Engineer: The target is the putative phosphinothricin acetyltransferase YwnH, with this sequence: MTQITVRPGGEGDLRQTLDLLNEIIAIGGTTAITKPLTRKDLGGWLMADPGKAIWHIAEDSDGNLLGFQWIGPWGDLPPEACEIGTFVKSGRTGLGIGSKLFEATKPAARGMGYNWIDAEIRADNTSGLAYYQSRGFEQYKRKENITLDDGSIVAKCVKRFNL

The starting design is a 69-residue minibinder: MTPKEALQLAISILKKQKAGELPPFSKETYRKIADIARDFMAKYDEEGDDELYELAHELKKLAVSNANQ

Predicted structure:
């Protein structure tokens, strides 16, 4: 059984996290991000708001990156809510990585004073929809006709988890 | 001692400990080594020193692996 360790991410994790994220973006069909990020983009996103944002990484017993999860302020969300993003290395689904990440993220979100977590998931991302439902997220909105940076048009299911 | 030589020495020591050729450190000590290695990863990533970055990354992985054995 593969042992999964979860911890807060830091500056030393940015390159490996960037490589994982850009791999997922290149595969496509899951994240609404359609163009690769730079190191500056990722650092600016994940680490921009100490005290209100945090990210966790999952590693195997040999220290290889398996995935990461971020929460923080986003868009027009009220201050009592945070957004969430979850990214797991391809071929590593079904190992409980996302569950382990959420076990760390949920108490961190509570500790930061959030009342609920918002998740926006492409409606065609079946695995992402199943993941958030399995964590206890419930759909409360659907957004239609969202144009992504590559010009494609998708719908998004919007779900929430009450802390 | 240069940073490269220091990282290579630390890597050599941790490899021998993993192979049972040297007495192991405590789990807490390996976790501290991993923390230090991550600090070097951040530094060398920022400086663009890929060779030193990869050595620090190898040290971090060894430290994590040794902490979990």
């Amino acid at each position: 059984m593969t042992q999964i360790t979860v911890r807060p991410g830091g500056e030393g994790d940015l390159r490996q996290t960037l490589d994982l994220l850009n791999e997922i973006i290149a595969i496509g069909g899951t994240t609404a991000i359609t163009k690769p990020l730079t190191r500056k983009d990722l650092g600016g996103w994940l680490m921009a708001d100490p005290g209100k944002a945090i990210w966790h990484i999952a590693e195997d017993s040999d220290g290889n990156l398996l995935g990461f999860q971020w929460i923080g302020p986003w868009g027009d969300l009220p201050p009592e809510a945070c957004e969430i993003g979850t990214f797991v290395k391809s071929g590593r689904t079904g190992l409980g990585i996302g569950s382990k990440l959420f076990e760390a993220t949920k108490p961190a979100a509570r500790g930061m004073g959030y009342n609920w977590i918002d998740a926006e998931i492409r409606a065609d991302n079946t695995s992402g929809l199943a993941y958030y439902q399995s964590r206890g997220f419930e759909q409360y909105k659907r957004k239609e006709n969202i144009t992504l940076d590559d010009g494609s048009i998708v719908a998004k299911c919007v779900k929430r988890f009450n802390l | 001692m240069t940073p490269k030589e220091a990282l290579q020495l630390a890597i050599s020591i941790l490899k021998k400990q993993k192979a049972g050729e040297l007495p192991p450190f405590s789990k807490e000590t390996y976790r501290k080594i991993a923390d230090i290695a991550r600090d070097f990863m951040a530094k060398y990533d920022e400086e663009g020193d890929d060779e030193l970055y990869e050595l620090a990354h190898e040290l971090k992985k060894l430290a994590v692996s040794n902490a979990n054995q």

Analyst: All structures and outcomes here come from comparing computed predictions of the complex, and none is measured.

Engineer: The first edit is Y53D. In the binder's third helix, Y53 rests against the target's R15 and hydrogen-bonds to its Q16. What does aspartate do there?

Analyst: It is computed to be strongly unfavorable, so the starting design remains the incumbent, the best so far. The binder no longer has a reliable predicted position on the target. A negative charge might seem to suit an arginine, but aspartate is probably too short to replace either the ring's broad contact or the hydroxyl's bond.

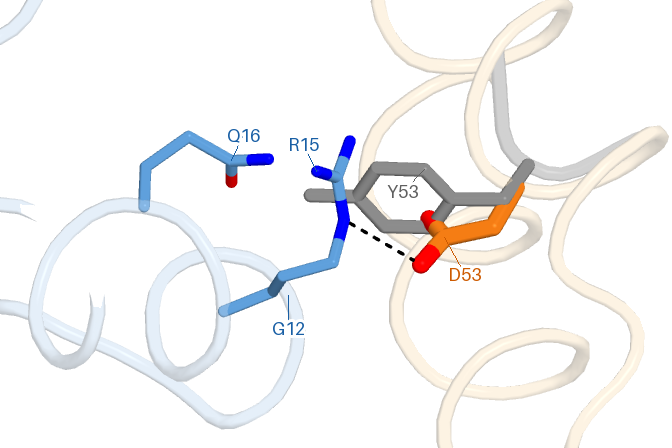
Y53D is shown with the old side chain in gray, the new one in orange, and target residues G12, R15 and Q16 in blue. Here and below, any dashes link polar atoms that lie close in one sampled model; the text counts only contacts that most of the models share.

Engineer: What about L9K? The binder's L9 sits in the first helix and has no consistent contact with the target.

Analyst: That edit is computed to be favorable, and the design becomes the incumbent. K9 makes no consistent contact either, so the interface does not explain the gain.

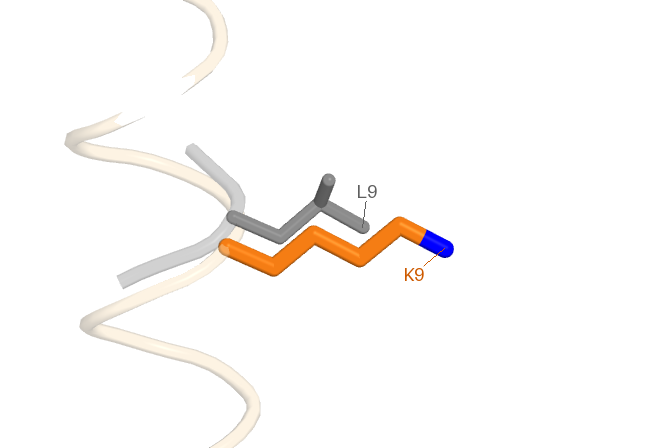
L9K is shown with no target residue near enough to draw.

Engineer: With K9 in place, the next design is R38D/D45W/V64K. In the binder's second helix, R38 lies against the target's R7 despite their like charges, and D45 forms salt bridges with target R15 and R39. In the third helix, V64 covers the target's D62 and G63. How does it fare?

Analyst: The combination is computed to be very unfavorable and is dropped. The prediction cannot place the binder with confidence. Trading an acid between two arginines for a bulky, neutral tryptophan is a plausible cause, but any of the three edits could contribute.

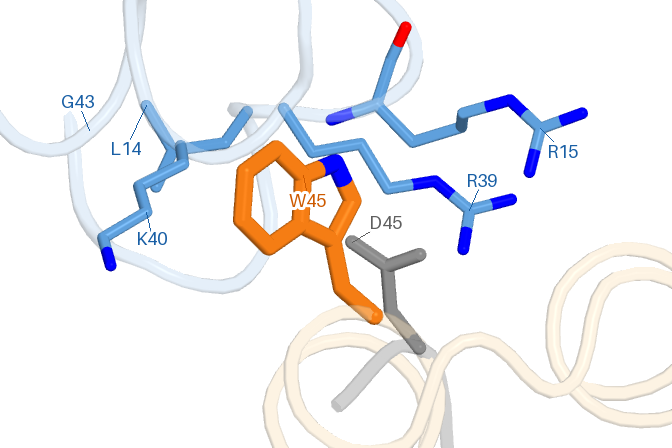
D45W is shown among target residues L14, R15, R39, K40 and G43.

Engineer: Next is Y53D/E54D/N68T, all in the third helix. Binder Y53 contacts target R15 and Q16, and E54 just grazes that R15. Binder N68 leans on the target's S61 and hydrogen-bonds to its backbone.

Analyst: This is computed to be unfavorable by a wide margin, and the incumbent stays. The docking is too uncertain to describe new contacts. Y53D had a similar effect alone and may account for the loss, so little can be learned about the other two edits.

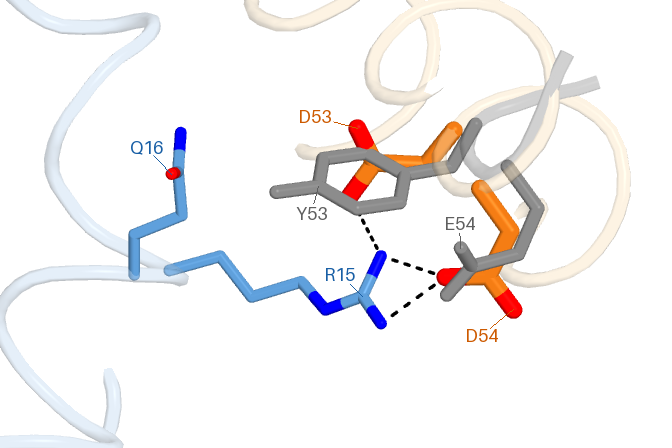
Y53D and E54D appear beside target residues R15 and Q16.

Engineer: Does D39N matter? It removes a charge from the binder's second helix, at a position with no regular partner on the target.

Analyst: It is computed to be about neutral and is not kept. Binder N39 finds no regular partner either. Binder D45 gains a backbone hydrogen bond with target R39, without a clear benefit.

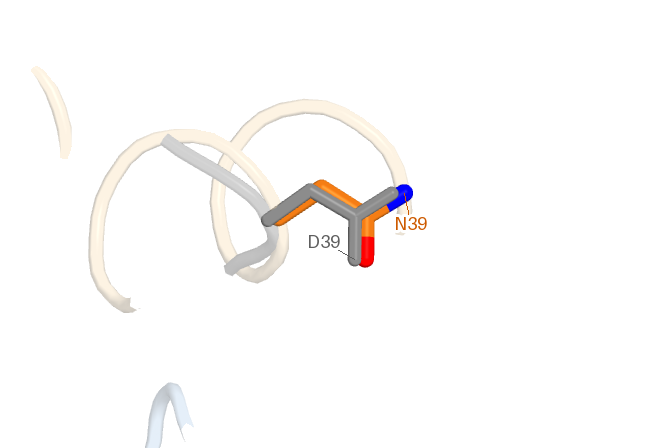
D39N is shown with no target residue within drawing range.

Engineer: Consider Y53E/H57T/V64L, along the third helix. Binder Y53 touches target R15 and Q16, H57 also lies against that Q16, and V64 meets the target loop at D62 and G63.

Analyst: Together they are computed to be strongly unfavorable, and none is carried forward. No dependable binding arrangement emerges. Glutamate reaches farther than aspartate but still lacks a ring, which fits the idea that this position needs an aromatic surface. The accompanying edits leave that uncertain.

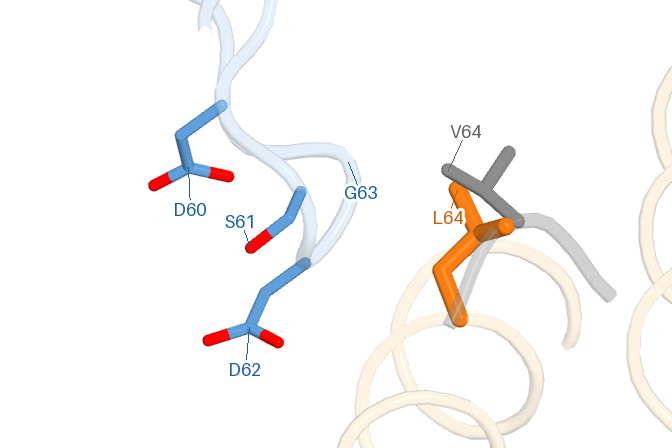
V64L is shown by target residues D60, S61, D62 and G63.

Engineer: What happens with Y53F? It keeps the binder's ring, which lies against target R15, and removes the hydroxyl that bonds to target Q16.

Analyst: It is computed to be unfavorable, though less so than Y53D, and the incumbent keeps tyrosine. F53 still rests on R15, but the bond to Q16 is gone. This suggests that both parts of tyrosine count: the ring offers a flat surface to the arginine, and the hydroxyl pairs with the glutamine's amide.

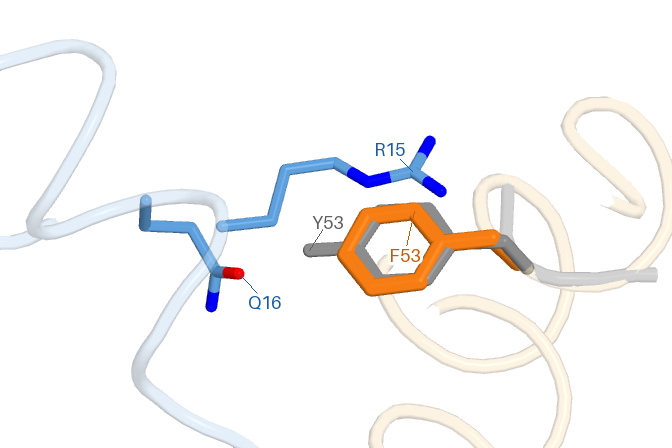
Y53F appears with target residues R15 and Q16.

Engineer: Then comes R38H/H57Q. Binder R38 sits against the target's similarly charged R7, and binder H57 against its Q16.

Analyst: The pair is computed to be heavily unfavorable and is set aside. H38 now touches target G10, G12 and D13, hydrogen-bonding to D13. Binder Q57 bonds to target Q16, and binder K61 to target N64, but Y53 loses its own bond to Q16. Q57 may be competing with the tyrosine, although the two edits cannot be separated. Evidently, new hydrogen bonds and the removal of a like-charge pair do not guarantee a gain.

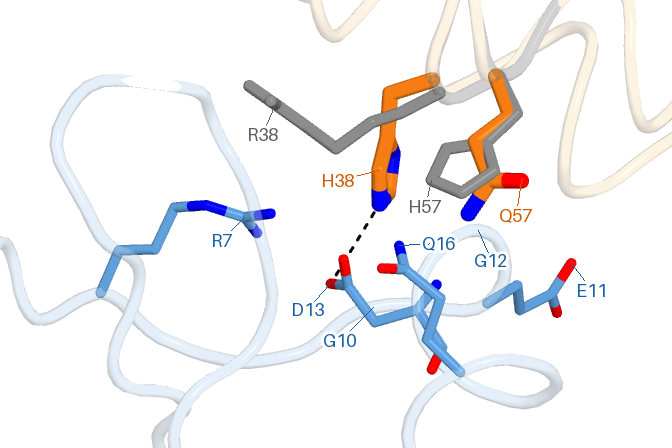
R38H and H57Q are shown with target residues R7, G10, E11, G12, D13 and Q16.

Engineer: And T2S? T2 is in a loop at the binder's N-terminus, with no lasting target contact.

Analyst: It is computed to make essentially no difference, so the incumbent stands. S2 does not engage the target either. The backbone hydrogen bond between binder D45 and target R39 appears again, still with no evident benefit.

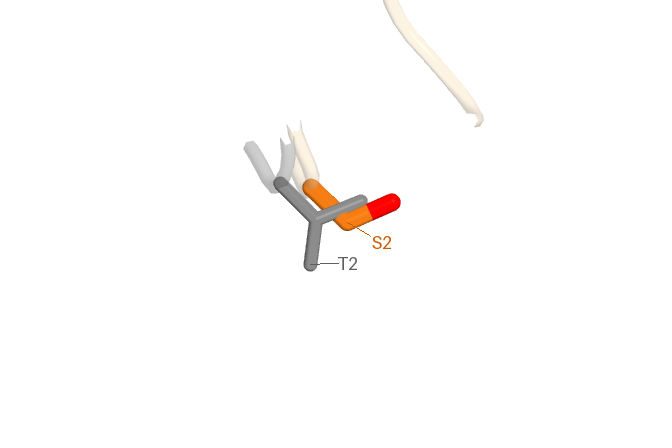
T2S is shown with no target residue close enough to include.

Engineer: The next design is T2S/K60Y. T2 has no regular partner. In the third helix, binder K60 forms a salt bridge with target E59 and bonds to the backbone of target G63, while sitting near the target's positive R7.

Analyst: This design is computed to be favorable, and both edits enter the incumbent. Y60 lies against E59 and hydrogen-bonds to both E59 and R7. Since T2S alone changed little, K60Y probably supplies the gain. A neutral hydroxyl can donate and accept hydrogen bonds, which may suit this mixed-charge patch better than a lysine that attracts one residue and repels the other. The gain comes despite binder E46 now lying near the target's likewise negative E11.

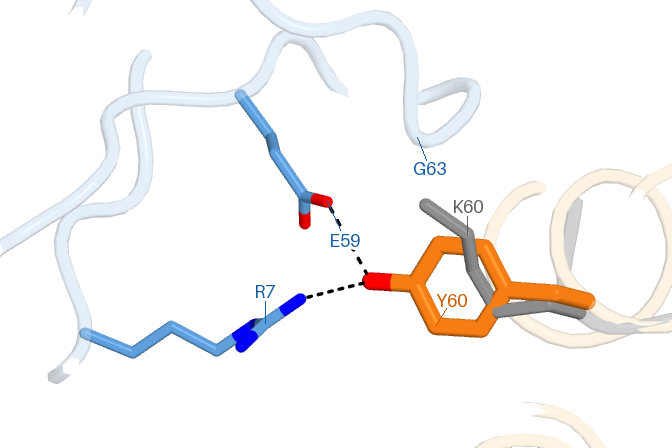
K60Y is shown with target residues R7, E59 and G63.

Engineer: From there, what does A42S/H57K do? Binder A42, in the second helix, touches target E11. In this incumbent, H57 both rests on target Q16 and hydrogen-bonds to it.

Analyst: The result is computed to be unfavorable, and neither edit is kept. S42 still touches E11, and K57 touches Q16 without bonding to it. Binder Y53 also loses its bond to Q16, while binder K61 gains one to target N64. Disturbed bonding around Q16 is a reasonable explanation, though serine may share the cost.

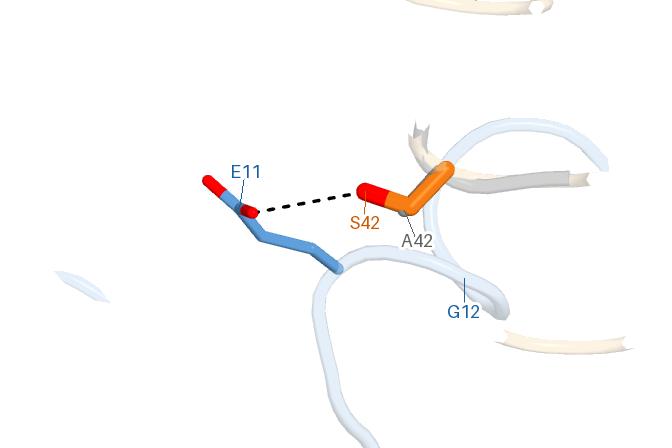
A42S appears next to target residues E11 and G12.

Engineer: How about F25Y/D39N/M41L? The binder's loop residue F25 and second-helix residue D39 have no persistent target contacts, and M41, also in that helix, only brushes target G12.

Analyst: These edits are computed to be favorable, and all three join the incumbent. L41 settles against G12, and the like-charge pairing of binder E46 with target E11 disappears. Y25 and N39 still lack regular partners. Glycine has no side chain, so its exposed backbone may make a good seat for leucine. D39N was about neutral earlier, but nothing separates M41L from F25Y, so the credit belongs to the set.

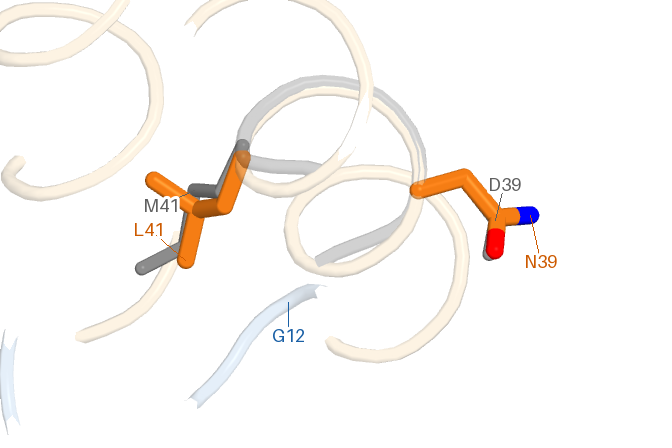
M41L and D39N are shown with target residue G12.

Engineer: Now take L41M/A42R/D45Y, all in the second helix. Binder L41 rests on target G12, A42 touches target E11, and D45 pairs with the target's R15 and R39.

Analyst: That design is computed to be sharply unfavorable, leaving the incumbent unchanged. M41 only skims target G12 and Q16, and R42 touches E11 without forming a salt bridge. Y45 lies against target L14, R15 and R39 and has a backbone hydrogen bond with R39, but the aspartate's salt bridges are gone. Elsewhere, binder R38 and E54 gain salt bridges to target D13 and R15, respectively, and binder E46 approaches E11 again. Losing the acid between the arginines may outweigh the additions, though its effect is not isolated.

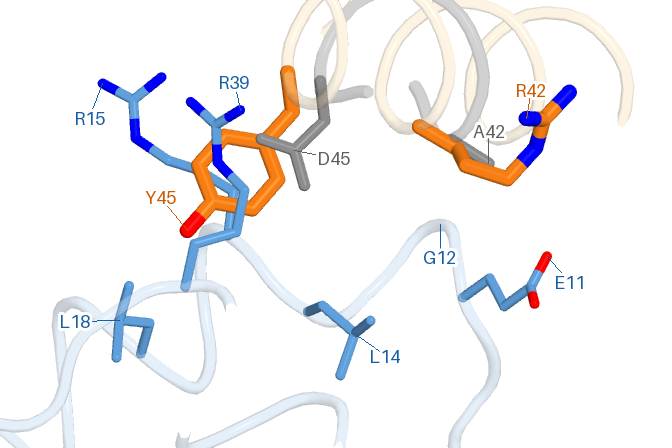
D45Y and A42R are shown among target residues E11, G12, L14, R15, L18 and R39.

Engineer: What of I36A/Y53F? Binder I36, in the second helix, makes no sustained target contact, while Y53 meets target R15 and bonds to Q16.

Analyst: It is computed to be unfavorable and is not adopted. Once more, F53 keeps the R15 contact and loses the Q16 bond. The missing hydroxyl could explain the result, leaving the effect of I36A unclear.

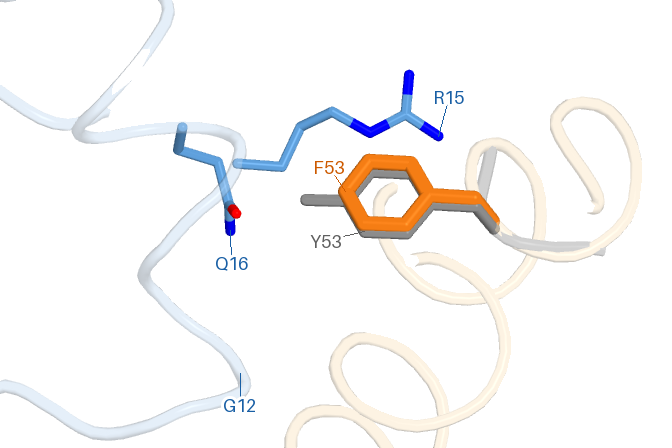
Y53F is shown near target residues G12, R15 and Q16.

Engineer: Another design carries R38Y/H57N/S65Y. Binder R38 touches target R7, and H57 touches target Q16. In the third helix, S65 sits against the target's D62 and hydrogen-bonds to it.

Analyst: The edits are computed to be highly unfavorable, so the incumbent holds. The binder's placement becomes too doubtful to assign contacts. Tyrosine might crowd the loop that the small serine fits against, or asparagine might unsettle Q16, but no single edit can be blamed.

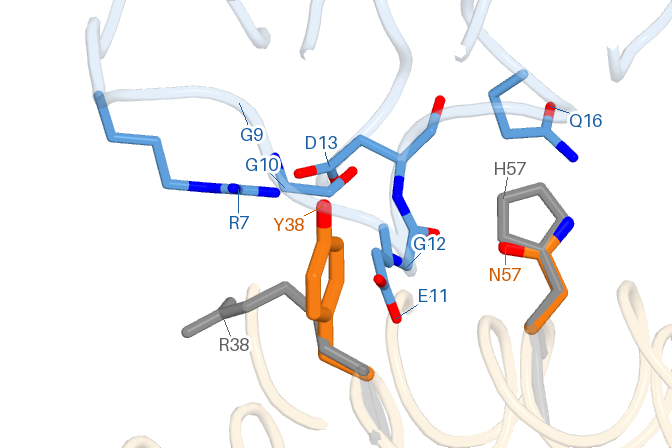
R38Y and H57N, overlaid on the earlier design's pose, are shown with target residues including R7, E11, D13 and Q16.

Engineer: And A42N/Y60R/K61R? Binder A42 touches target E11, and Y60 bonds to target R7 and E59. Its neighbor K61 makes only glancing contact with target D62, G63 and N64.

Analyst: By a large margin, this is computed to be unfavorable, and it is discarded. N42 hydrogen-bonds to target E11 and R39, R61 rests on target G63, and binder R38 gains a salt bridge to target D13. R60 pairs with E59 but puts positive charge back beside R7, and binder E46 again nears E11. That fits a preference for tyrosine over a positive residue at position 60, although the other edits may also matter.

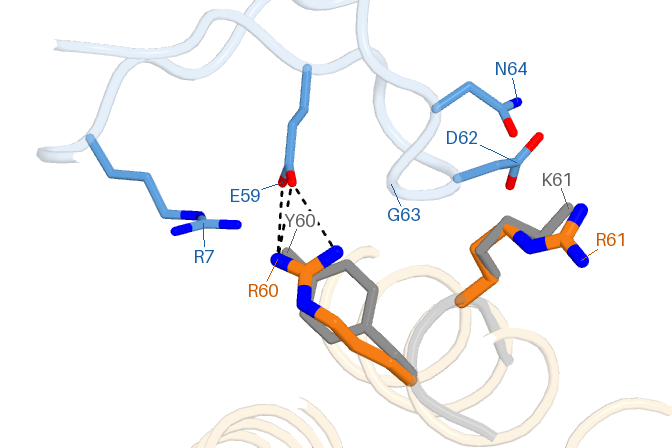
Y60R and K61R appear with target residues R7, E59, D62, G63 and N64.

Engineer: Which design is best overall?

Analyst: The incumbent carrying T2S/L9K/F25Y/D39N/M41L/K60Y is computed to be far more favorable than the start, with a confidently predicted interface. Its sequence is: MSPKEALQKAISILKKQKAGELPPYSKETYRKIADIARNFLAKYDEEGDDELYELAHELYKLAVSNANQ

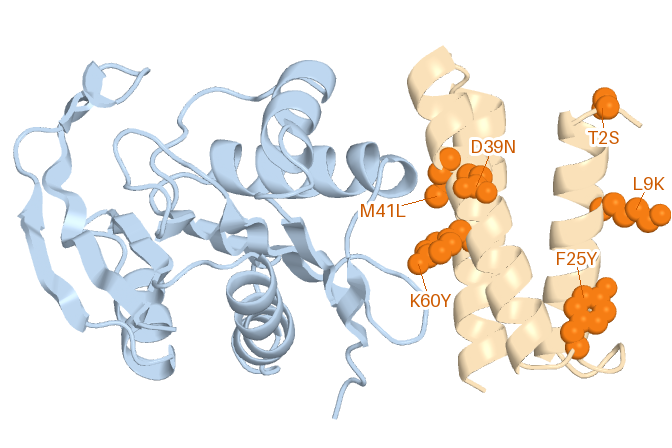
The final complex shows the target in pale blue and the binder in pale orange, with side chains that differ from the start as orange spheres.

Engineer: So what does this target want from a binder?

Analyst: The predictions favor an interface carried by the binder's second and third helices. The clearest preferences are tyrosine at 53, meeting target R15 and Q16, and tyrosine at 60, bridging target R7 and E59. The favored design also places acids at 45 and 50 against target R15, with D45 reaching target R39 too. It has leucine at 41 on target G12, a small alanine at 42 by target E11, and H57 beside target Q16. Binder V64, S65 and N68 line the target loop from S61 to G63. Those choices are less certain, since they rest on combined edits or on contacts alone.

The predictions argue against removing the ring or hydroxyl at binder position 53 and against positive charge at 60. More tentatively, they disfavor bulky aromatics at 45 and replacing H57 or R38, even though R38 sits near a like charge. They favor preserving the bond from binder Y53 to target Q16 and the salt bridges of binder D45 over trading them for new contacts elsewhere.